Student: The target is a DUF982 domain-containing protein from an unclassified Mesorhizobium, possibly just one domain of it.

Target sequence: MEGDVRHNISDVQAAREQLVQWTKRGPKWYLAAGACLASIDGKLPPHVARRAFIEAGIEEGTLLYDPEG

Starting antibody Fv: VH: QVQLQQSGAELVKPGASVKLSCKASGYTFTDYQMQWVKQRPGQGLEWIGEIFPAIGNINYNQKFKGKATLTVDTSSSTAYMQLSSLTSEDSAVYYCANRQEVIDYWGQGTTLTVSS VL: DVVMTQTPLSLPVSLGDQASISCRSSQSLSDSLNPNPLHWYLQKPGQSPKLLIYKVSNRASGVPDRFSGSGSGTDFTLKISRVEAEDLGVYFCSQSRILSATFGGGTKLEIK

Predicted structure:
């Protein structure tokens, strides 16, 4: 697995796809949804979206697996 | 109690700029997006845009790009909107409102009058 | 992008009448991140808008059961079974997506 810019953008796209499936949708979920969309649009660094996604995953009770690990 | 307290009415001349404020209380400011909405007399509500206070991301209605600039000061739980190059078309009531799933709590509105 | 069209623009009623307000969107409002993002607001004279119905048919806290919402796809309806004086004002439908919102043009509910 590679950690280049293409991989980081793909990770944000994968995070967006996971967010769609989650149901609790509290404050961290909405922050993560907005951060992921902004990152895909080039307005926000991917690591900010990734951090927001992790917080939403804790809120939902799930974790994103990172193959680079 | 959730409250959004907006700054007072403004009377300004064409071509000037104005900065409107919206002070939030009763909730965690960084957990919700802050929305801005325009309402001209006798007209409907127009969404201007939103800002995510925790990360500073801003989404504008394309109509208001270049007209409106959204900022926040998280230490004071205050959102701001600057309107530039004012014309009579900018005369309206401006609302701030918070949002999570849906726009829920609204400020009282700030009346802006652009007049020579 | 999404245009919300309300009809009628003005709805004169007598107290106790049933009222019906229509909202149509220019495209289907289904959205995997926020399904059924159609909401209704009431703005009474001199006041800010207040949430009335969210997600098509759910009444906000404190909203009487004489208010009901329905619809799907592009066509949505707000009904008031028996209009009371406190119901007078302007009703707005709204769609909301994660990064945007739009409002309908409004329907003024007023006494004949």
């Amino acid at each position: 697995m590679e950690g280049d810019v293409r991989h980081n953008i793909s990770d944000v796209q994968a995070a967006r796809e996971q967010l769609v499936q989650w149901t609790k949708r509290g404050p961290k979920w909405y922050l993560a949804a907005g951060a992921c969309l902004a990152s895909i649009d080039g307005k926000l660094p991917p690591h900010v979206a990734r951090r927001a996604f992790i917080e939403a995953g804790i809120e939902e009770g799930t974790l994103l697996y990172d193959p680079e690990g | 109690q959730v409250q959004l307290q907006q700054s007072g009415a403004e009377l300004v001349k064409p071509g000037a700029s104005v900065k409107l404020s919206c002070k939030a209380s009763g909730y965690t400011f960084t957990d919700y997006q802050m929305q801005w909405v325009k309402q001209r007399p006798g007209q409907g509500l127009e969404w201007i845009g939103e800002i995510f206070p925790a990360i500073g991301n801003i989404n504008y209605n394309q109509k208001f790009k270049g007209k409106a600039t959204l900022t926040v000061d998280t230490s004071s739980s205050t959102a701001y909107m600057q309107l530039s190059s004012l014309t009579s078309e900018d005369s309206a009531v401006y609302y701030c409102a918070n949002r999570q799933e849906v726009i829920d709590y609204w400020g009282q509105g700030t009346t802006l009058t652009v007049s020579s | 992008d999404v245009v919300m069209t309300q009809t009628p623009l003005s709805l004169p009623v007598s107290l106790g009448d049933q009222a019906s307000i229509s909202c149509r969107s220019s495209q289907s409002l289904s959205d995997s991140l926020n399904p059924n993002p159609l909401h209704w607001y009431l703005q009474k004279p001199g006041q800010s808008p207040k949430l009335l119905i969210y997600k098509v048919s759910n009444r906000a806290s404190g909203v009487p059961d004489r208010f009901s919402g329905s619809g799907s796809g592009t066509d949505f309806t707000l009904k008031i079974s028996r209009v009371e004086a406190e119901d007078l004002g302007v009703y707005f439908c709204s769609q909301s997506r994660i990064l945007s919102a739009t409002f309908g043009g409004g329907t003024k509910l007023e006494i004949k």

Tutor: All the structures and binding changes here are computed predictions, not experimental observations.

Student: Numbering sequentially along each chain, the first round changes light proline 35 to alanine and light leucine 99 to isoleucine. How does that stack up against the starting design?

Tutor: Behind it in predicted binding. Light Leu99, in CDR-L3, lies against target Gly34 and Leu37, while light Pro35 only grazes target Arg25. Isoleucine branches closer to the backbone and alanine frees a constrained loop, so either could disturb the fit. The variant has no reliable pose to show which does.

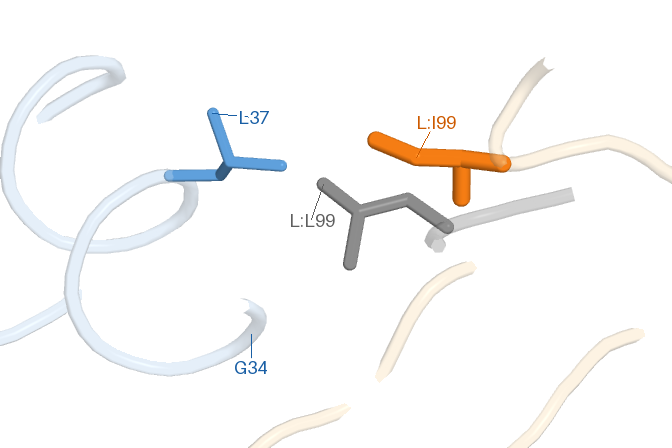
Light leucine 99 to isoleucine, overlaid on the earlier pose by target Gly34 and Leu37, with the old side chain gray, the new one orange and target residues blue. The close-ups each come from a single predicted structure, whose polar contacts are dashed; the text follows the consensus of the predictions, so the two can differ.

Student: What consequence does light leucine 99 to phenylalanine have on its own?

Tutor: Predicted binding becomes weaker. Target Gly34 has no side chain, which lets leucine approach the helix closely. A rigid ring may suit that spot less well, though the variant's pose is too uncertain to confirm it.

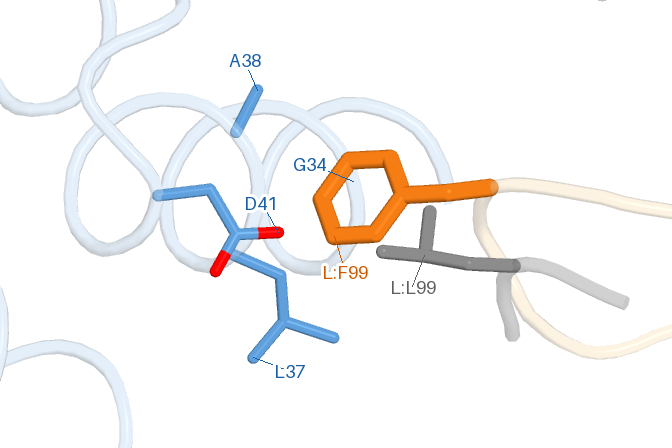
Light leucine 99 to phenylalanine, with target Gly34, Leu37, Ala38 and Asp41.

Student: What's the binding outcome of light proline 35 to arginine together with light leucine 99 to phenylalanine?

Tutor: A predicted reduction, again without a dependable pose. Arginine could bring a positive charge near target Arg25, but the phenylalanine is already unfavorable alone, so repulsion isn't needed to explain the result.

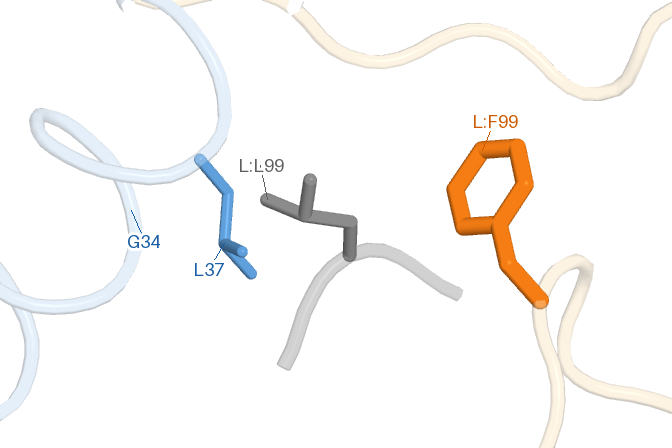
Light leucine 99 to phenylalanine, overlaid on the earlier pose by target Gly34 and Leu37.

Student: How does heavy glutamate 101 to tyrosine compare with the best design so far?

Tutor: It is predicted to fall behind. Heavy Glu101, in CDR-H3, rests against target Tyr30. Aromatic rings can stack, but that takes room and the proper angle, which may be lacking here. The new side chain can't be placed with confidence.

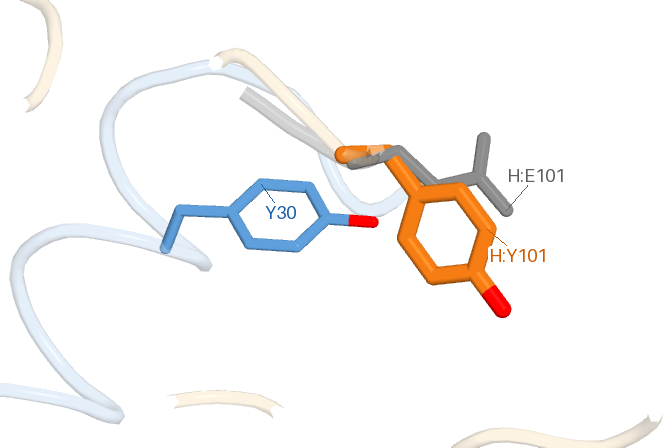
Heavy glutamate 101 to tyrosine, overlaid on the earlier pose by target Tyr30.

Student: What do heavy aspartate 31 to glutamine and light serine 32 to leucine do to binding?

Tutor: They are expected to weaken it. Heavy Asp31, in CDR-H1, touches target Pro27 and forms a salt bridge with target Lys28, which neutral glutamine cannot do. Light Ser32 sits against target Val20, where leucine adds considerable bulk. With no trustworthy pose, the two effects stay unresolved.

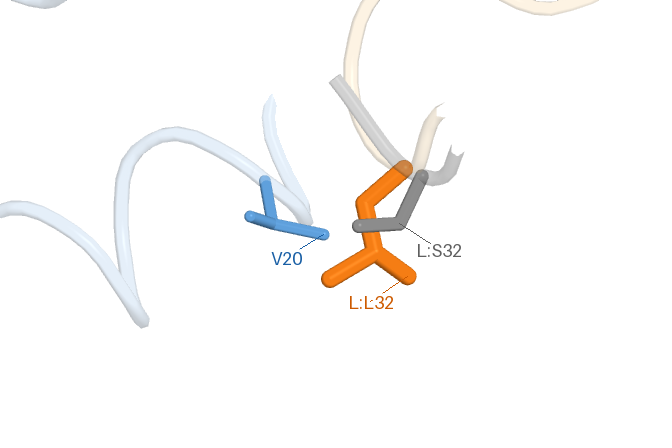
Light serine 32 to leucine, overlaid on the earlier pose by target Val20.

Student: What's the outcome of heavy aspartate 31 to serine with light leucine 99 to tyrosine?

Tutor: A reduction in modelled binding, and the pose is uncertain. Serine gives up the charge that pairs with target Lys28, while tyrosine puts another ring where leucine meets target Gly34 and Leu37. Either could contribute.

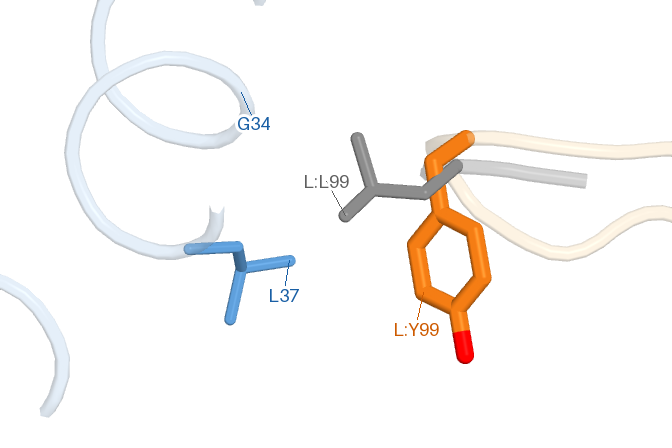
Light leucine 99 to tyrosine, overlaid on the earlier pose by target Gly34 and Leu37.

Student: Where do heavy glutamine 100 to leucine and light proline 35 to threonine leave the design?

Tutor: Behind the best design so far, which is still the starting one, according to the prediction. Heavy Gln100 lies against target Pro27 and Tyr30. Leucine alters its shape and removes its polar tip, while threonine may loosen CDR-L1 near target Arg25. No clear pose emerges to favor either explanation.

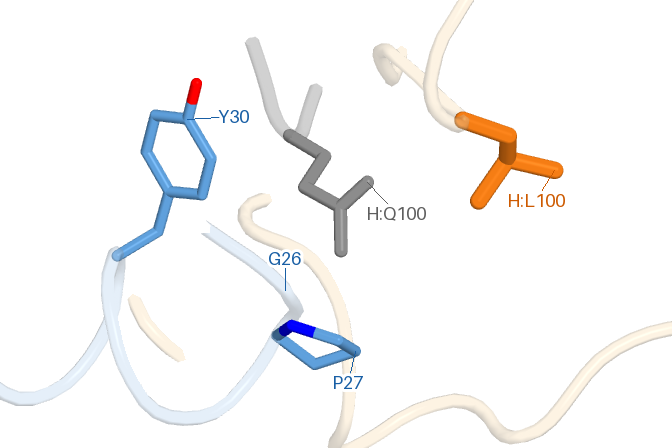
Heavy glutamine 100 to leucine, overlaid on the earlier pose by target Gly26, Pro27 and Tyr30.

Student: What consequence does light leucine 33 to phenylalanine have?

Tutor: Predicted binding becomes stronger. Light Leu33, in CDR-L1, contacts target Val20, Trp29 and Leu37, and its backbone hydrogen-bonds to target Arg25. Phenylalanine keeps all of that and also reaches target Arg16 and Ala33. The larger ring probably fills this mostly hydrophobic patch between helices more completely. This variant becomes the best design so far.

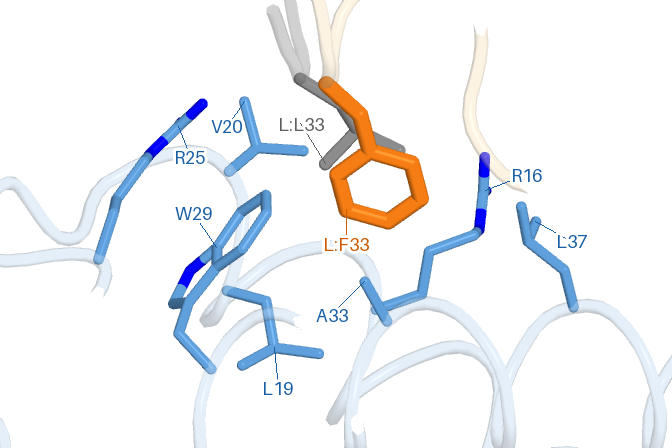
Light leucine 33 to phenylalanine, with target Arg16, Leu19, Val20, Arg25, Trp29, Ala33 and Leu37.

Student: On that background, what's the outcome of heavy asparagine 57 to leucine plus light leucine 38 to phenylalanine?

Tutor: A large predicted improvement, so both mutations are carried forward. Heavy Asn57, in CDR-H2, only brushes target Ala38 and Leu44, whereas leucine settles against them, a natural match for nonpolar side chains. Light residue 38 has no lasting target contact before or after, but it could shape CDR-L1, so neither mutation can take sole credit.

Elsewhere, light Ser32 gains a backbone hydrogen bond to target Arg25, light Leu99 reaches target Ala38, and heavy Ile55 loses touch with target Ala35.

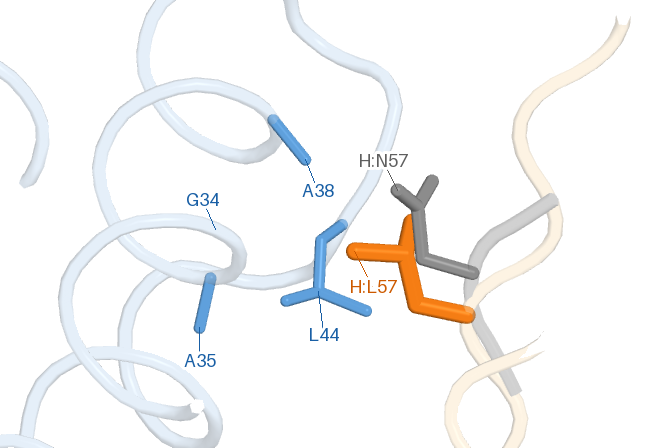
Heavy asparagine 57 to leucine, with target Gly34, Ala35, Ala38 and Leu44.

Student: How does heavy isoleucine 55 to phenylalanine stack up against this new best design?

Tutor: Roughly level in predicted binding, so isoleucine stays. It contacts target Leu31 and Val48, and the ring extends that to target Ala35, Leu44 and Ala52. Meanwhile, heavy Ala54 loses target Leu31, and heavy Lys65 moves away from the like charge of target Lys43. These shifts may offset one another, and a wider footprint need not mean a better design.

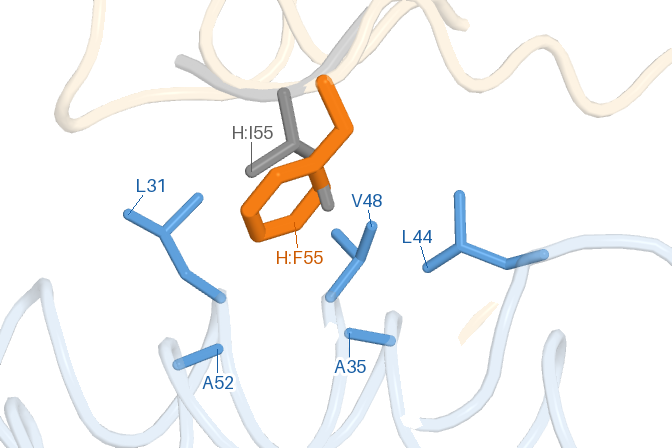
Heavy isoleucine 55 to phenylalanine, with target Leu31, Ala35, Leu44, Val48 and Ala52.

Student: What effect does heavy aspartate 31 to glutamate have?

Tutor: Essentially none on predicted binding, and aspartate is kept. Both acids lean on target Pro27. The starting design's salt bridge to target Lys28 is absent from the best design so far, and the longer side chain doesn't restore it.

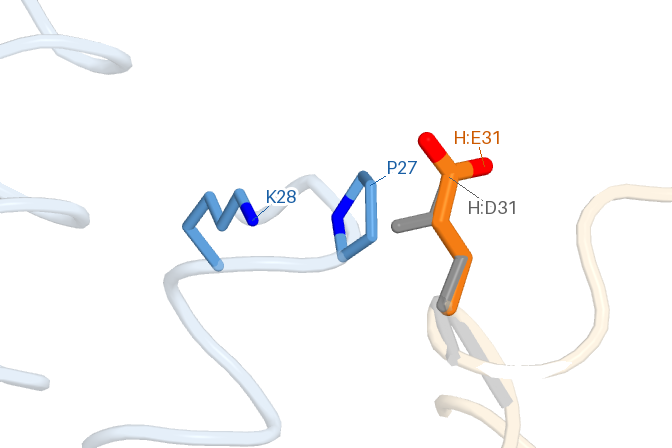
Heavy aspartate 31 to glutamate, with target Pro27 and Lys28.

Student: What's the outcome of heavy aspartate 31 to tyrosine with light isoleucine 98 to valine?

Tutor: A large predicted reduction. The tyrosine still touches target Pro27. Light Ile98, in CDR-L3, spans target Tyr30, Ala33 and Leu37, but valine, a carbon shorter, misses Tyr30. Light Ser32 also trades its hydrogen bond to target Arg25 for contact with target Val20. The lost reach is a plausible cause, although losing the acid may matter too.

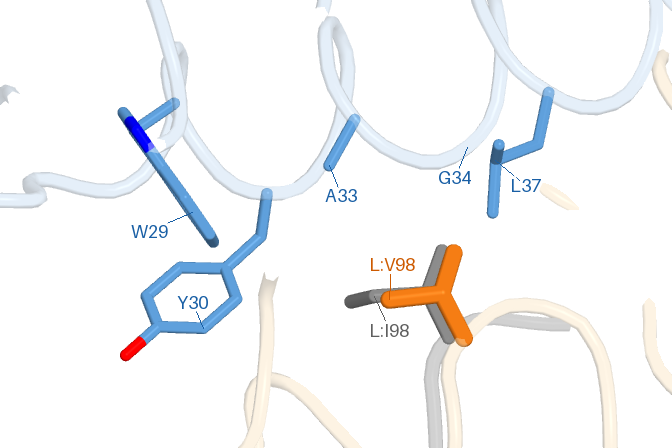
Light isoleucine 98 to valine, with target Trp29, Tyr30, Ala33, Gly34 and Leu37.

Student: How does heavy glutamine 100 to isoleucine with light isoleucine 98 to leucine compare?

Tutor: Far behind the best design so far, as modelled. Heavy Ile100 keeps target Tyr30 but loses target Pro27, which heavy Tyr32 now touches. Light Leu98 loses target Tyr30 despite being the same size as isoleucine, suggesting that branching matters. Heavy Phe52 and Ala54 also slip off target Gly34 and Leu31, respectively, so the disturbance extends beyond the mutated pair.

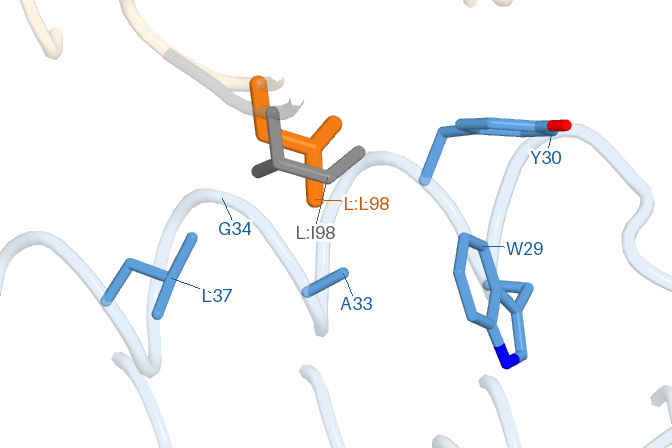
Light isoleucine 98 to leucine, with target Trp29, Tyr30, Ala33, Gly34 and Leu37.

Student: What consequence do heavy phenylalanine 52 to isoleucine and heavy leucine 57 to valine have?

Tutor: Predicted binding becomes much weaker. Heavy Phe52, in CDR-H2, covers target Leu31 and Gly34, which isoleucine hardly reaches. Heavy Val57 still meets target Ala38 and Leu44, while light Ser32 loses its hydrogen bond to target Arg25. A flat ring over the helix at a glycine may be hard to replace, but both side chains shrink together, so that remains an inference.

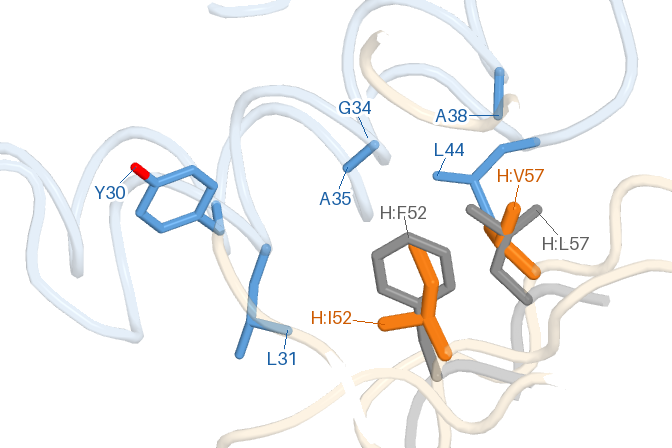
Heavy leucine 57 to valine and heavy phenylalanine 52 to isoleucine, with target Tyr30, Leu31, Gly34, Ala35, Ala38 and Leu44.

Student: What's the binding outcome of heavy isoleucine 55 to arginine and light phenylalanine 33 to tryptophan?

Tutor: A steep predicted reduction, with no credible pose. Arginine introduces a charge where isoleucine meets nonpolar target Leu31 and Val48. Light Phe33 by now contacts target Leu19 alongside its earlier partners, and tryptophan may overfill that space. Either mutation could be responsible.

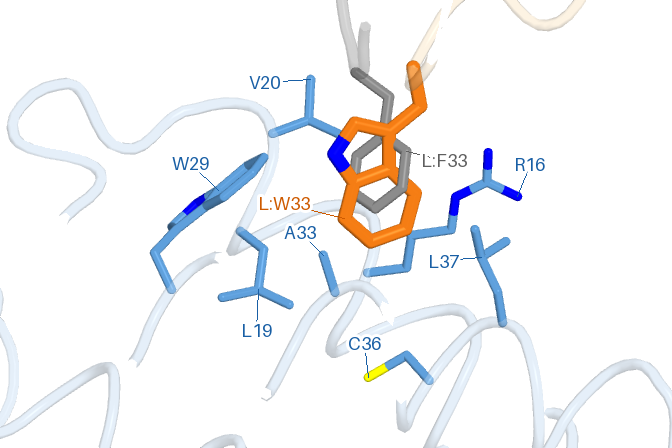
Light phenylalanine 33 to tryptophan, with target Arg16, Leu19, Val20, Trp29, Ala33, Cys36 and Leu37.

Student: How does heavy glutamine 100 to glutamate with heavy glutamate 101 to aspartate stack up?

Tutor: Far behind in predicted binding. In the best design so far, heavy Glu101 both touches target Tyr30 and hydrogen-bonds to it. Aspartate shortens that reach, and the other mutation puts a second negative charge next door, where neutral glutamine meets target Pro27 and Tyr30. The pose is too doubtful to say which contacts survive.

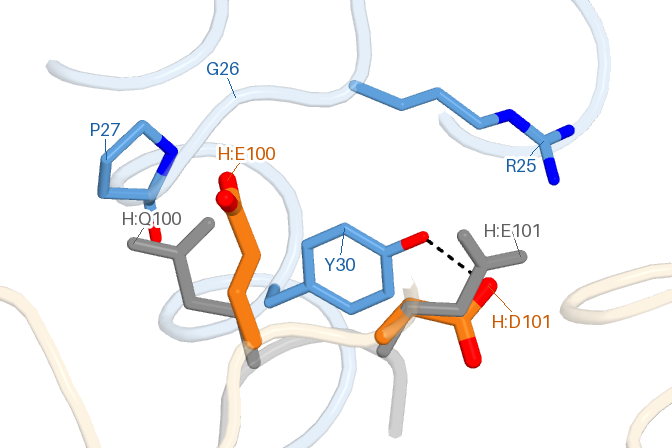
Heavy glutamine 100 to glutamate and heavy glutamate 101 to aspartate, with target Arg25, Gly26, Pro27 and Tyr30.

Student: What do heavy glutamine 33 to lysine and heavy glutamine 100 to aspartate do to binding?

Tutor: They are predicted to weaken it greatly. Heavy Gln33 skims target Tyr30 and heavy Gln100 lies against target Pro27 and Tyr30, but neither replacement holds a consistent target contact. Other contacts reshuffle, with heavy Phe52 losing target Gly34 and light Ile98 gaining target Trp29. Charged groups are costly to take out of water, which may make them poor partners for this uncharged patch.

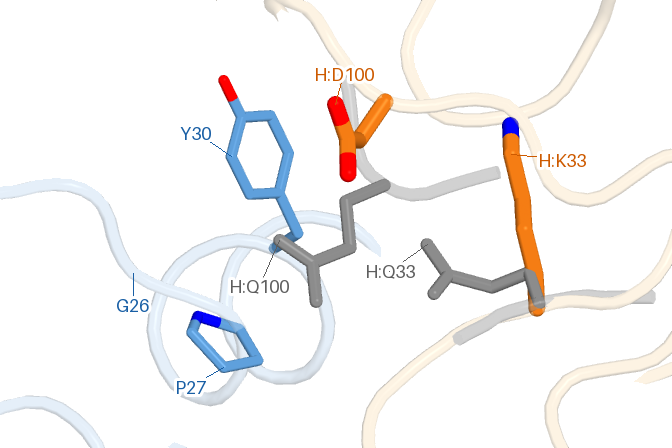
Heavy glutamine 100 to aspartate and heavy glutamine 33 to lysine, with target Gly26, Pro27 and Tyr30.

Student: What's the outcome of heavy glutamate 101 to aspartate with light isoleucine 98 to valine?

Tutor: A predicted reduction. Heavy Asp101 still touches target Tyr30 but no longer hydrogen-bonds to it, and light Val98 again falls short of that ring. Light Ser32 also loses its hydrogen bond to target Arg25. Both shorter side chains give up something at target Tyr30, suggesting that reach matters there, though their shares can't be separated.

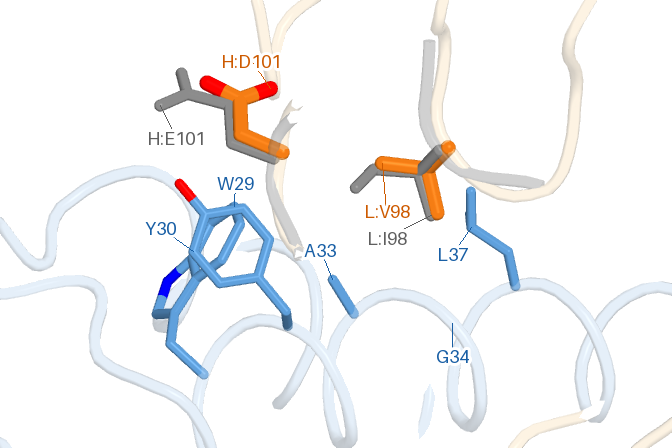
Light isoleucine 98 to valine and heavy glutamate 101 to aspartate, with target Trp29, Tyr30, Ala33, Gly34 and Leu37.

Student: Which design comes out best overall?

Tutor: The one from round nine, carrying light leucine 33 to phenylalanine, heavy asparagine 57 to leucine and light leucine 38 to phenylalanine. It is predicted to bind far better than the starting design, and its interface is modelled with confidence.

Final sequence: VH: QVQLQQSGAELVKPGASVKLSCKASGYTFTDYQMQWVKQRPGQGLEWIGEIFPAIGLINYNQKFKGKATLTVDTSSSTAYMQLSSLTSEDSAVYYCANRQEVIDYWGQGTTLTVSS VL: DVVMTQTPLSLPVSLGDQASISCRSSQSLSDSFNPNPFHWYLQKPGQSPKLLIYKVSNRASGVPDRFSGSGSGTDFTLKISRVEAEDLGVYFCSQSRILSATFGGGTKLEIK

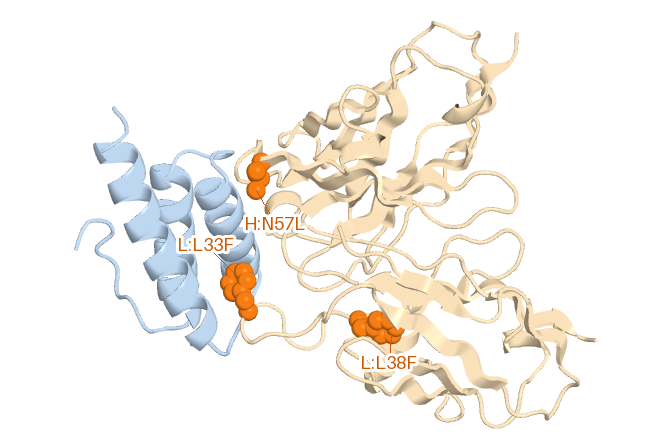
The whole final complex, with the target pale blue, the binder pale orange and the side chains that differ from the start as orange spheres.

Student: So what does this target want from a binder?

Tutor: The predictions favor closely fitted hydrophobic side chains along its helices. On the light chain, that means Phe33 in the patch around target Val20, Trp29 and Leu37, Ile98 reaching target Tyr30, and Leu99 against target Gly34, Leu37 and Ala38. The backbones of light Ser32 and Phe33 add hydrogen bonds to target Arg25.

On the heavy chain, they favor Phe52 over target Leu31 and Gly34, a hydrophobic residue at 55, and Leu57 against target Ala38 and Leu44, the last supported only in combination with light Phe38. Target Tyr30 appears best served by neutral heavy Gln100 and by heavy Glu101, which is long enough to hydrogen-bond to it. Heavy 31 takes either acid, and heavy 55 either isoleucine or phenylalanine.

The clearest things to avoid are phenylalanine at light 99 and tyrosine at heavy 101, each unfavorable alone in the starting design. Paired mutations argue more tentatively against replacing light Pro35 or Ile98, shrinking heavy 52, 57 or 101, adding charge at heavy 33, 55 or 100, and enlarging light 33 to tryptophan.